An acidic protein surface poses a particular problem for an antibody: its carboxylates are well solvated, and covering them costs energy unless the binder offers charges or hydrogen bonds in return. The site studied here, on a PqqD family protein from an Ilumatobacteraceae bacterium, mixed many such groups with nonpolar side chains on neighbouring helices. All structures and binding outcomes were predicted by computation, and none was measured.

The target sequence was: MTAERRLPATMPRKRDQVMVAEFDTELVVLVPEHRQAHHLDDGLSLVLDSCDGETPTAQIVTEVTDGTGETVRDVERWLAGSIEVLHNLNMLEADAAWTSAD

The starting antibody Fv was: VH: QVQLVQSGAEVKKPGASVKVSCKASGYLSILDYINWVRQAPGQGLEWMGWIYPGNGRTNYAQKVQGRVTMTADTSTSTAYMDLRSLRSDDTAVYYCARTIILVGGLDSRYKDVWGQGTTVTVSS VL: DIVMTQTPLSLSVTPGQPASISCKSSQSVVRPNGPTRLYWYLQKPGQPPQLLIYEVSNRYSGVPDRFSGSGSGTDFTLKISRVEAEDVGIYYCMQGSFSPYTFGQGTKVEIK

Predicted complex (target, then binder):
């Protein structure tokens, strides 16, 4: 049984220090500390595009639920998991509210 | 459920511009891309490009690059395709299509919804 | 640009009989880090295209199980196990793996 993840009230903010290039629908992100580029899949690319530090996470959950027909719980888990991946790749500004679920 | 409604038919002269709108009845989410596809009379389908409504990122087919601008207004859930310097071979039905991309960790059904089409006729 | 070549371009079928449409790409449409974005659409007379098969072999919601897709690399096939009157129209394959996205020429399916 996976522990429940918590979404922050607003989307985290992408670090100013990462450099982003577009590859069709996907993003390629250079994280300075890694000295390598990360090719994000579509889902992570779209979530990173939304990491403005301002957009309410509830708004994203509502819109994605409406568009996909998935349950609120499943969309919340997906969004939290995506943010965790981006955080672990060091692409987001630190947010003490974030914890890895496991 | 979610419908895409496009603007009405247009008749234009060569050299003019046309702007086609595509309104979604529901929300456009961060998982949406809006594709534009055209079909000349009696011909097959031709992809023109896509726009990501979330931040305005676009990708245009080379054949129309320089003449096309795709935009979106998320507050009205409306996408636009502006094609400039029209030629007679731009005569076609123009479709918008909403695609939700499947993502890892979300067990959603694929979604692909097309507008009704907008006929653009370019003649001198 | 990746050219998608469909065969046959026209097909006349007795109701209840099978149909098979080939789609060949000029180069591989397999993505190194994601699913192959190979789609099949049906355009019925006077209608916009509608999705039948996504990512090679997955039936779109509401599509009958008489439709099946298969293939890999450059060679893809749509099969209809028993053609019905409602299946009339033009079938297109499309690759969405590499920009610019490209469609096949279309295959017109008619009932005898």
């Amino acid at each position: 049984m996976t522990a429940e993840r918590r979404l922050p009230a607003t989307m985290p903010r992408k670090r100013d220090q990462v450099m982003v290039a577009e590859f069709d629908t996907e993003l390629v992100v250079l994280v300075p500390e890694h000295r390598q580029a990360h090719h994000l899949d579509d889902g992570l690319s779209l979530v990173l595009d939304s990491c403005d530090g301002e957009t309410p996470t509830a708004q994203i959950v509502t819109e994605v639920t409406d568009g996909t027909g998935e349950t609120v719980r499943d969309v919340e888990r997906w969004l939290a998991g995506s943010i965790e991946v981006l955080h672990n790749l060091n692409m987001l500004e630190a947010d003490a509210a974030w914890t890895s679920a496991d | 459920q979610v419908q895409l409604v496009q603007s009405g038919a247009e008749v234009k002269k060569p050299g003019a511009s046309v702007k086609v709108s595509c309104k979604a009845s529901g929300y456009l989410s961060i998982l949406d891309y809006i594709n534009w596809v055209r079909q000349a009379p009696g011909q097959g389908l031709e992809w023109m490009g896509w726009i990501y409504p979330g931040n305005g990122r676009t990708n245009y087919a080379q054949k129309v690059q320089g003449r096309v601008t795709m935009t979106a207004d998320t507050s009205t859930s409306t996408a636009y395709m502006d094609l400039r310097s029209l030629r007679s071979d731009d005569t076609a039905v123009y479709y918008c299509a909403r695609t939700i991309i499947l993502v890892g960790g979300l067990d959603s059904r694929y979604k692909d919804v097309w507008g009704q089409g907008t006929t653009v006729t370019v003649s001198s | 640009d990746i050219v998608m070549t469909q065969t046959p371009l026209s097909l006349s079928v007795t109701p209840g009989q099978p149909a098979s449409i080939s789609c060949k790409s000029s180069q591989s449409v397999v993505r190194p880090n994601g699913p192959t974005r190979l789609y099949w659409y049906l355009q019925k007379p006077g209608q916009p295209p509608q999705l039948l098969i996504y990512e090679v072999s997955n039936r779109y919601s509401g599509v009958p199980d008489r439709f099946s897709g298969s293939g890999s690399g450059t060679d893809f096939t749509l099969k209809i196990s028993r053609v019905e009157a409602e299946d009339v129209g033009i079938y297109y394959c499309m690759q969405g793996s590499f920009s610019p996205y490209t469609f096949g020429q279309g295959t017109k399916v008619e009932i005898k």

Numbering runs sequentially along each chain. Antibody residues carry HC (heavy chain) or LC (light chain), and all others belong to the target. Each step was compared with the baseline, the best design up to that point.

Step 1 combined HC G54K with LC N33Y, and predicted affinity rose. In CDR-H2, the lysine formed a salt bridge with target E63 where glycine had made no lasting contact. In CDR-L1, the tyrosine packed against H39, which asparagine had only grazed. Either could have outweighed the loss of the HC N55 hydrogen bond to D49, and both entered the baseline.

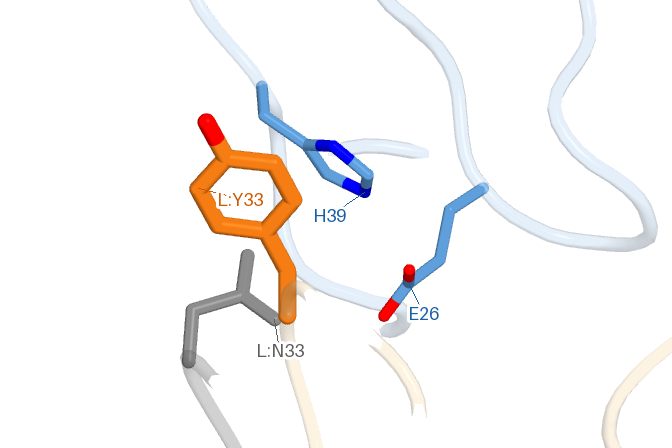
LC N33Y is shown near target E26 and H39, with the old side chain gray, the new one orange and target residues blue. Each close-up shows one of several predicted models, with close polar atoms joined by dashes; the text goes by what most predictions agree on, which may be fewer bonds.

Step 2, HC L31E with HC D107W, was predicted to be very harmful. The CDR-H1 leucine had rested on target V64 and G67, whereas glutamate scarcely reached L46, and a charge probably suited this nonpolar patch poorly. New packing by the CDR-H3 tryptophan against E70, V75 and W78 did not rescue the pair.

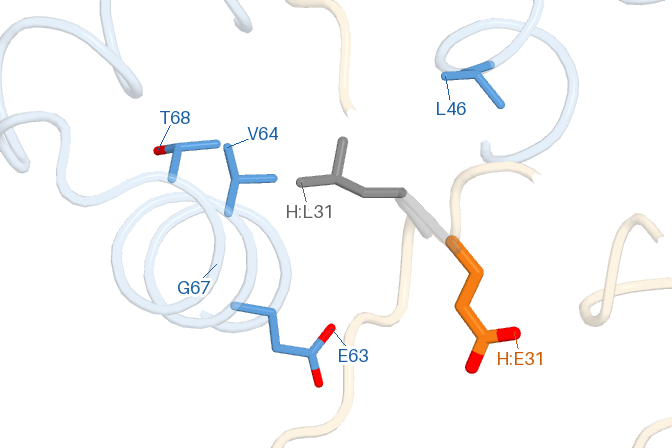
HC L31E is shown with target L46, V64 and G67.

HC R109Q and LC R31S, in step 3, left computed binding essentially unchanged. HC position 109 stayed at the margin, near target T68. The serine gave up the arginine's salt bridge to E26, but LC R37 took over that partner, perhaps compensating. The baseline was retained.

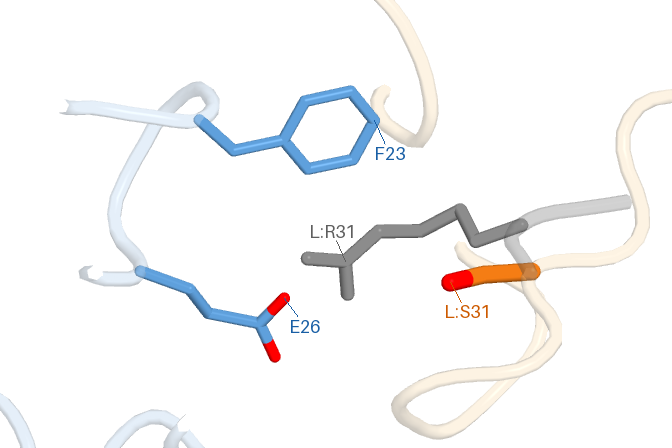
LC R31S is shown with target F23 and E26.

With HC I101D and HC L106V in step 4, predicted affinity fell. The aspartate replaced CDR-H3 packing on target D42 and L46 with a negative charge beside D42, a likely repulsion. The shorter valine kept the leucine's contact with D74 but no longer reached E70 or W78.

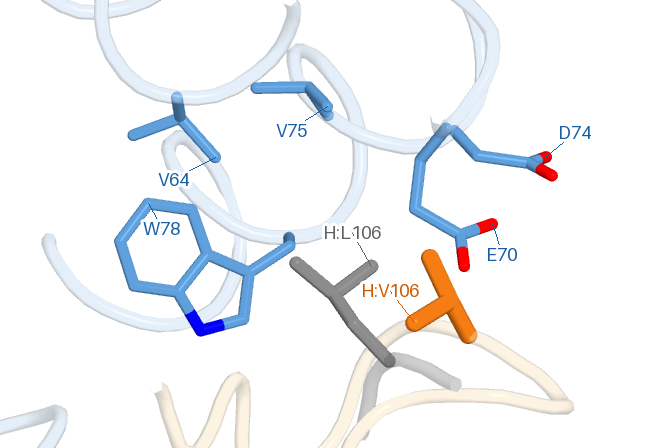
HC L106V is shown with target E70, D74 and W78.

Step 5 introduced HC L31I, HC D107T and LC R37K, and computed binding went down. The isoleucine still found nonpolar partners in target L46, V64 and W78, but the threonine lost the backbone hydrogen bond to E70. The lysine kept only D42, whereas arginine, with its broader guanidinium group, had also engaged D24 and T25.

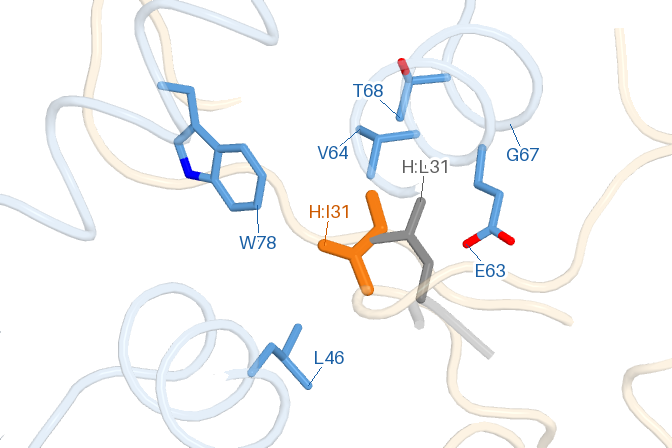
HC L31I is shown with target L46, V64, G67 and W78.

Predicted affinity dropped sharply with HC R57G and LC Y33M in step 6. The CDR-H2 arginine had bridged target E22 and D49, and the tyrosine had lain against H39. The variant could not be placed reliably on the target, so the loss of a charged anchor was only a plausible explanation.

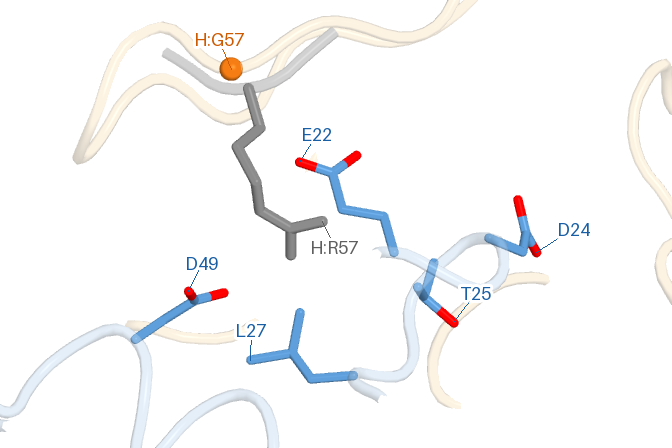
HC R57G, laid onto the earlier design's pose, is shown with target E22 and D49.

In step 7, HC Y27F, HC N55Y and LC R37A gave a much lower predicted affinity. Phenylalanine lost the tyrosine's hydrogen bond to target D66 and most of its packing, while alanine abandoned the salt bridges to D24 and D42. The new HC Y55 packed on D49 and bonded to its backbone, apparently too little in exchange.

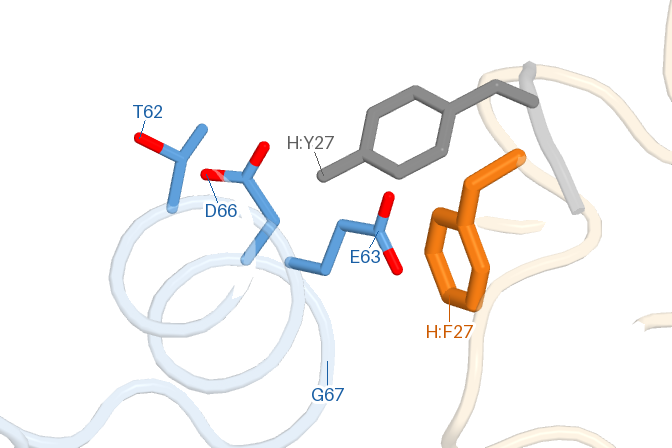
HC Y27F is shown with target E63 and D66.

Step 8 paired HC K111N with LC Y101G and was predicted to be harmful. The lysine had only brushed target G67, but the CDR-L3 tyrosine had both packed on D24 and hydrogen-bonded to it. Neither replacement held a contact, and the tyrosine seemed the greater loss.

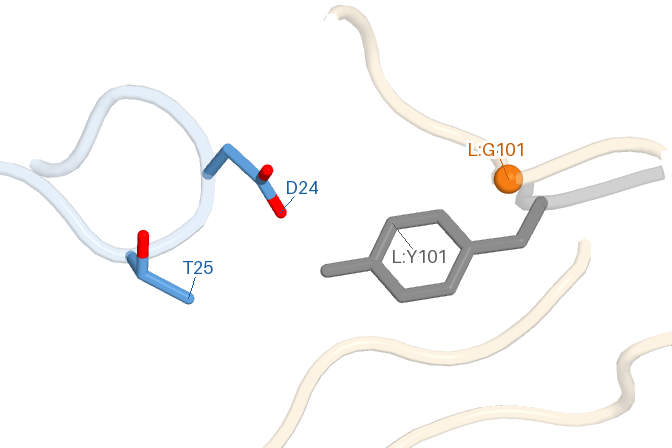
LC Y101G is shown with target D24 and T25.

Computed binding went down steeply in step 9, with HC K54L and HC D107R. Leucine could not keep the salt bridge to target E63. Arginine removed a like charge near E70, yet hardly touched that residue and lost the backbone hydrogen bond. The pose also shifted, which made the cause hard to localise.

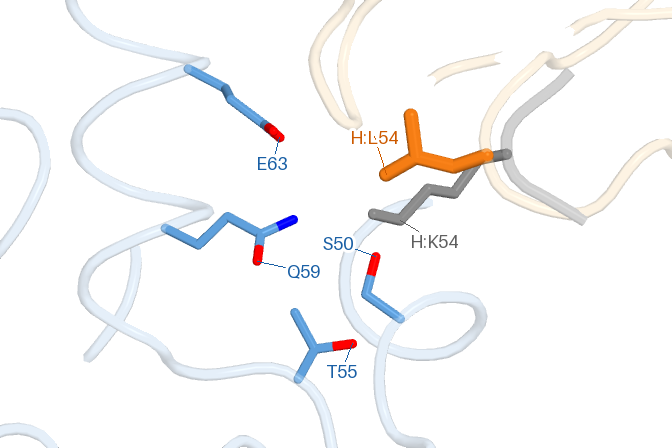
HC K54L is shown with target S50 and E63.

HC I30K and LC R31H, in step 10, lowered predicted affinity. The CDR-H1 isoleucine had nestled against target L46, I60 and V64, while lysine merely skirted Q59 and E63. Even on an acidic target, positive charge appeared a poor substitute for this packing. The histidine traded the E26 salt bridge for contact with F23.

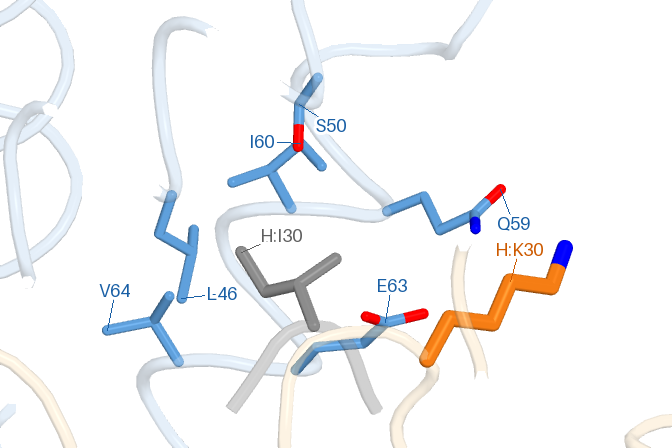
HC I30K is shown with target L46, I60, E63 and V64.

Step 11 brought together HC R57E, HC L102F and HC L106I, and predicted affinity was far lower. No dependable pose emerged. Glutamate would have faced target E22 and D49, the arginine's former partners, making repulsion a reasonable suspect. The changes at the peripheral HC L102 and at HC L106, which had packed on E70, D74 and W78, may also have contributed.

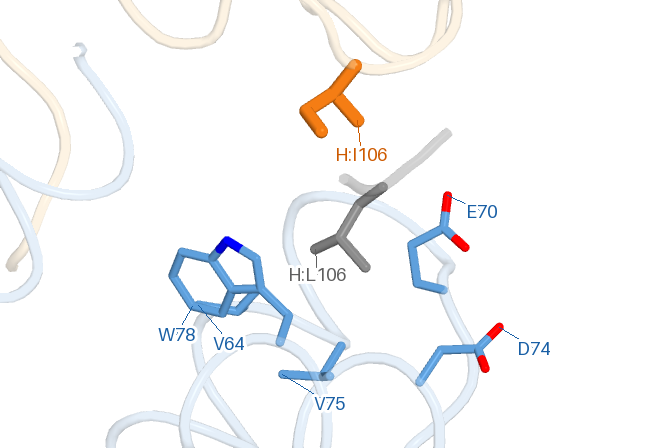
HC L106I, laid onto the earlier design's pose, is shown with target E70, D74 and W78.

The HC Y33F and HC V103L changes of step 12 were predicted to be harmless, though without benefit. Phenylalanine kept the ring's contact with target T25 and added L46, and leucine packed on W78 as valine had. Neither was carried forward from this step.

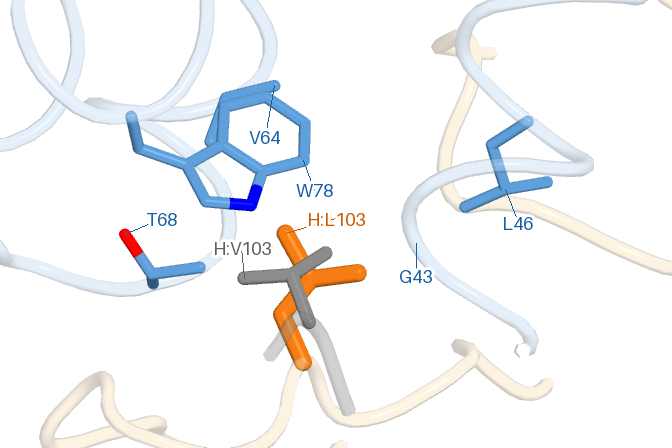
HC V103L is shown with target L46 and W78.

In step 13, HC Y27L and HC I101V left predicted affinity about level, and the baseline stood. Leucine preserved packing on target E63 and D66 and bonded to D66 through its backbone, so an aromatic ring seemed unnecessary there. Valine covered D42 and L46 as isoleucine had.

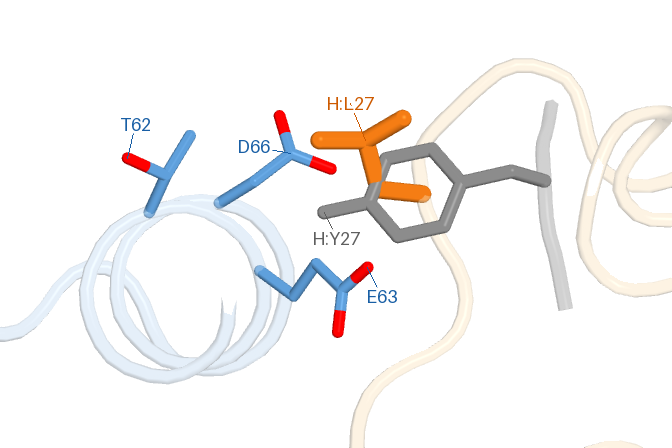
HC Y27L is shown with target E63 and D66.

Step 14 combined HC I101P with HC V103L, and computed binding went up. Proline kept contact with target D42 but left L46, and leucine again lay on W78. Elsewhere, HC Y33 bonded to the T25 backbone and LC R37 gained E26. Since the leucine had brought no gain in step 12, proline may have helped by stiffening CDR-H3, although it was never tried alone. Both changes joined the baseline.

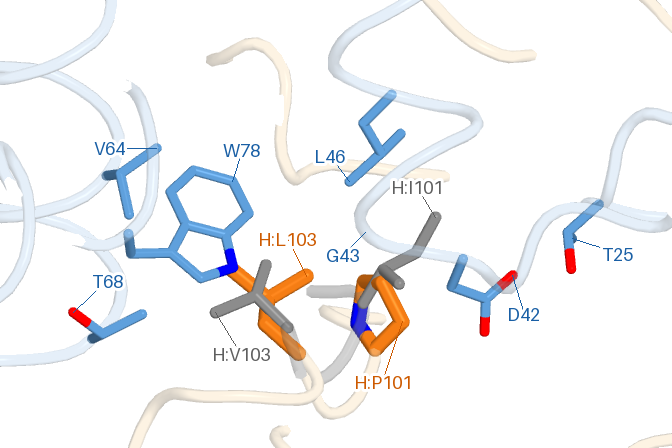
HC V103L and HC I101P are shown with target D42, L46 and W78.

Predicted affinity was lower after step 15, which made HC Y52N, HC P101H and LC R37L. Asparagine exchanged packing on target L46 for a hydrogen bond to D49, and histidine drew back from D42. Leucine forfeited the arginine's bonds to D24, T25, E26 and D42, probably the costliest loss.

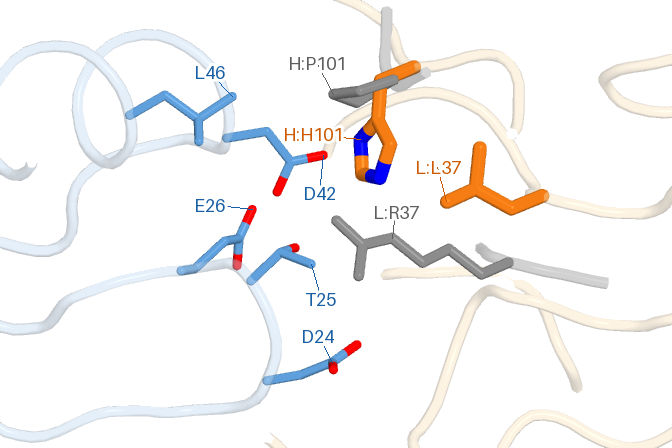
LC R37L and HC P101H are shown with target D24, T25, E26 and D42.

Step 16, comprising HC L31V, HC I100V and HC L102I, was predicted to be helpful. HC V31 retained target V64 and G67 and added L46, while neighbouring HC I30 gained packing on L46 and E63. The CDR-H3 replacements remained peripheral. A closer fit of CDR-H1 may have been responsible, though the changes were not separated, and all were kept.

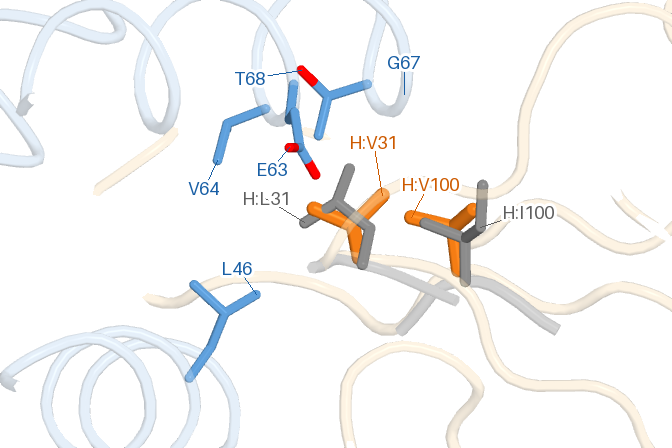
HC L31V and HC I100V are shown with target L46, V64, G67 and T68.

This baseline was the best design overall, with a confidently modelled interface and a predicted affinity far above the start. It carried HC L31V, G54K, I100V, I101P, L102I and V103L, together with LC N33Y.

Its sequence was: VH: QVQLVQSGAEVKKPGASVKVSCKASGYLSIVDYINWVRQAPGQGLEWMGWIYPKNGRTNYAQKVQGRVTMTADTSTSTAYMDLRSLRSDDTAVYYCARTVPILGGLDSRYKDVWGQGTTVTVSS VL: DIVMTQTPLSLSVTPGQPASISCKSSQSVVRPYGPTRLYWYLQKPGQPPQLLIYEVSNRYSGVPDRFSGSGSGTDFTLKISRVEAEDVGIYYCMQGSFSPYTFGQGTKVEIK

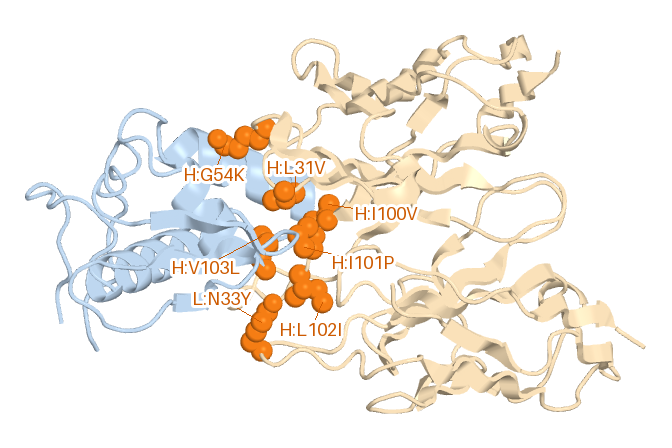
The final complex is shown with the target pale blue, the binder pale orange and side chains that differ from the start as orange spheres.

Taken together, the predictions favored a nonpolar core bordered by partners for the target's carboxylates, although grouped changes left each individual assignment an inference. The core called for aliphatic side chains: HC I30 and V31 against target L46 and V64, and HC L103 and L106 against W78. HC position 101, beside D42, did best with a compact, uncharged residue. Around the core, the preferred designs held arginine at HC 57 for E22 and D49, and at LC 37 for D24, E26 and D42. HC W50, HC N59 and LC Y101 donated hydrogen bonds to D24, and LC Y33 covered H39. Lysine was favored at HC 54, although its E63 salt bridge was not evident in the final model.

The predictions argued against charges at HC 30 or 31, acidic residues facing target carboxylates, replacement of either anchoring arginine, and β-branched residues at HC 106. They also favored leaving HC D107 in place: despite its like charge near target E70, every design that replaced it had lower predicted affinity.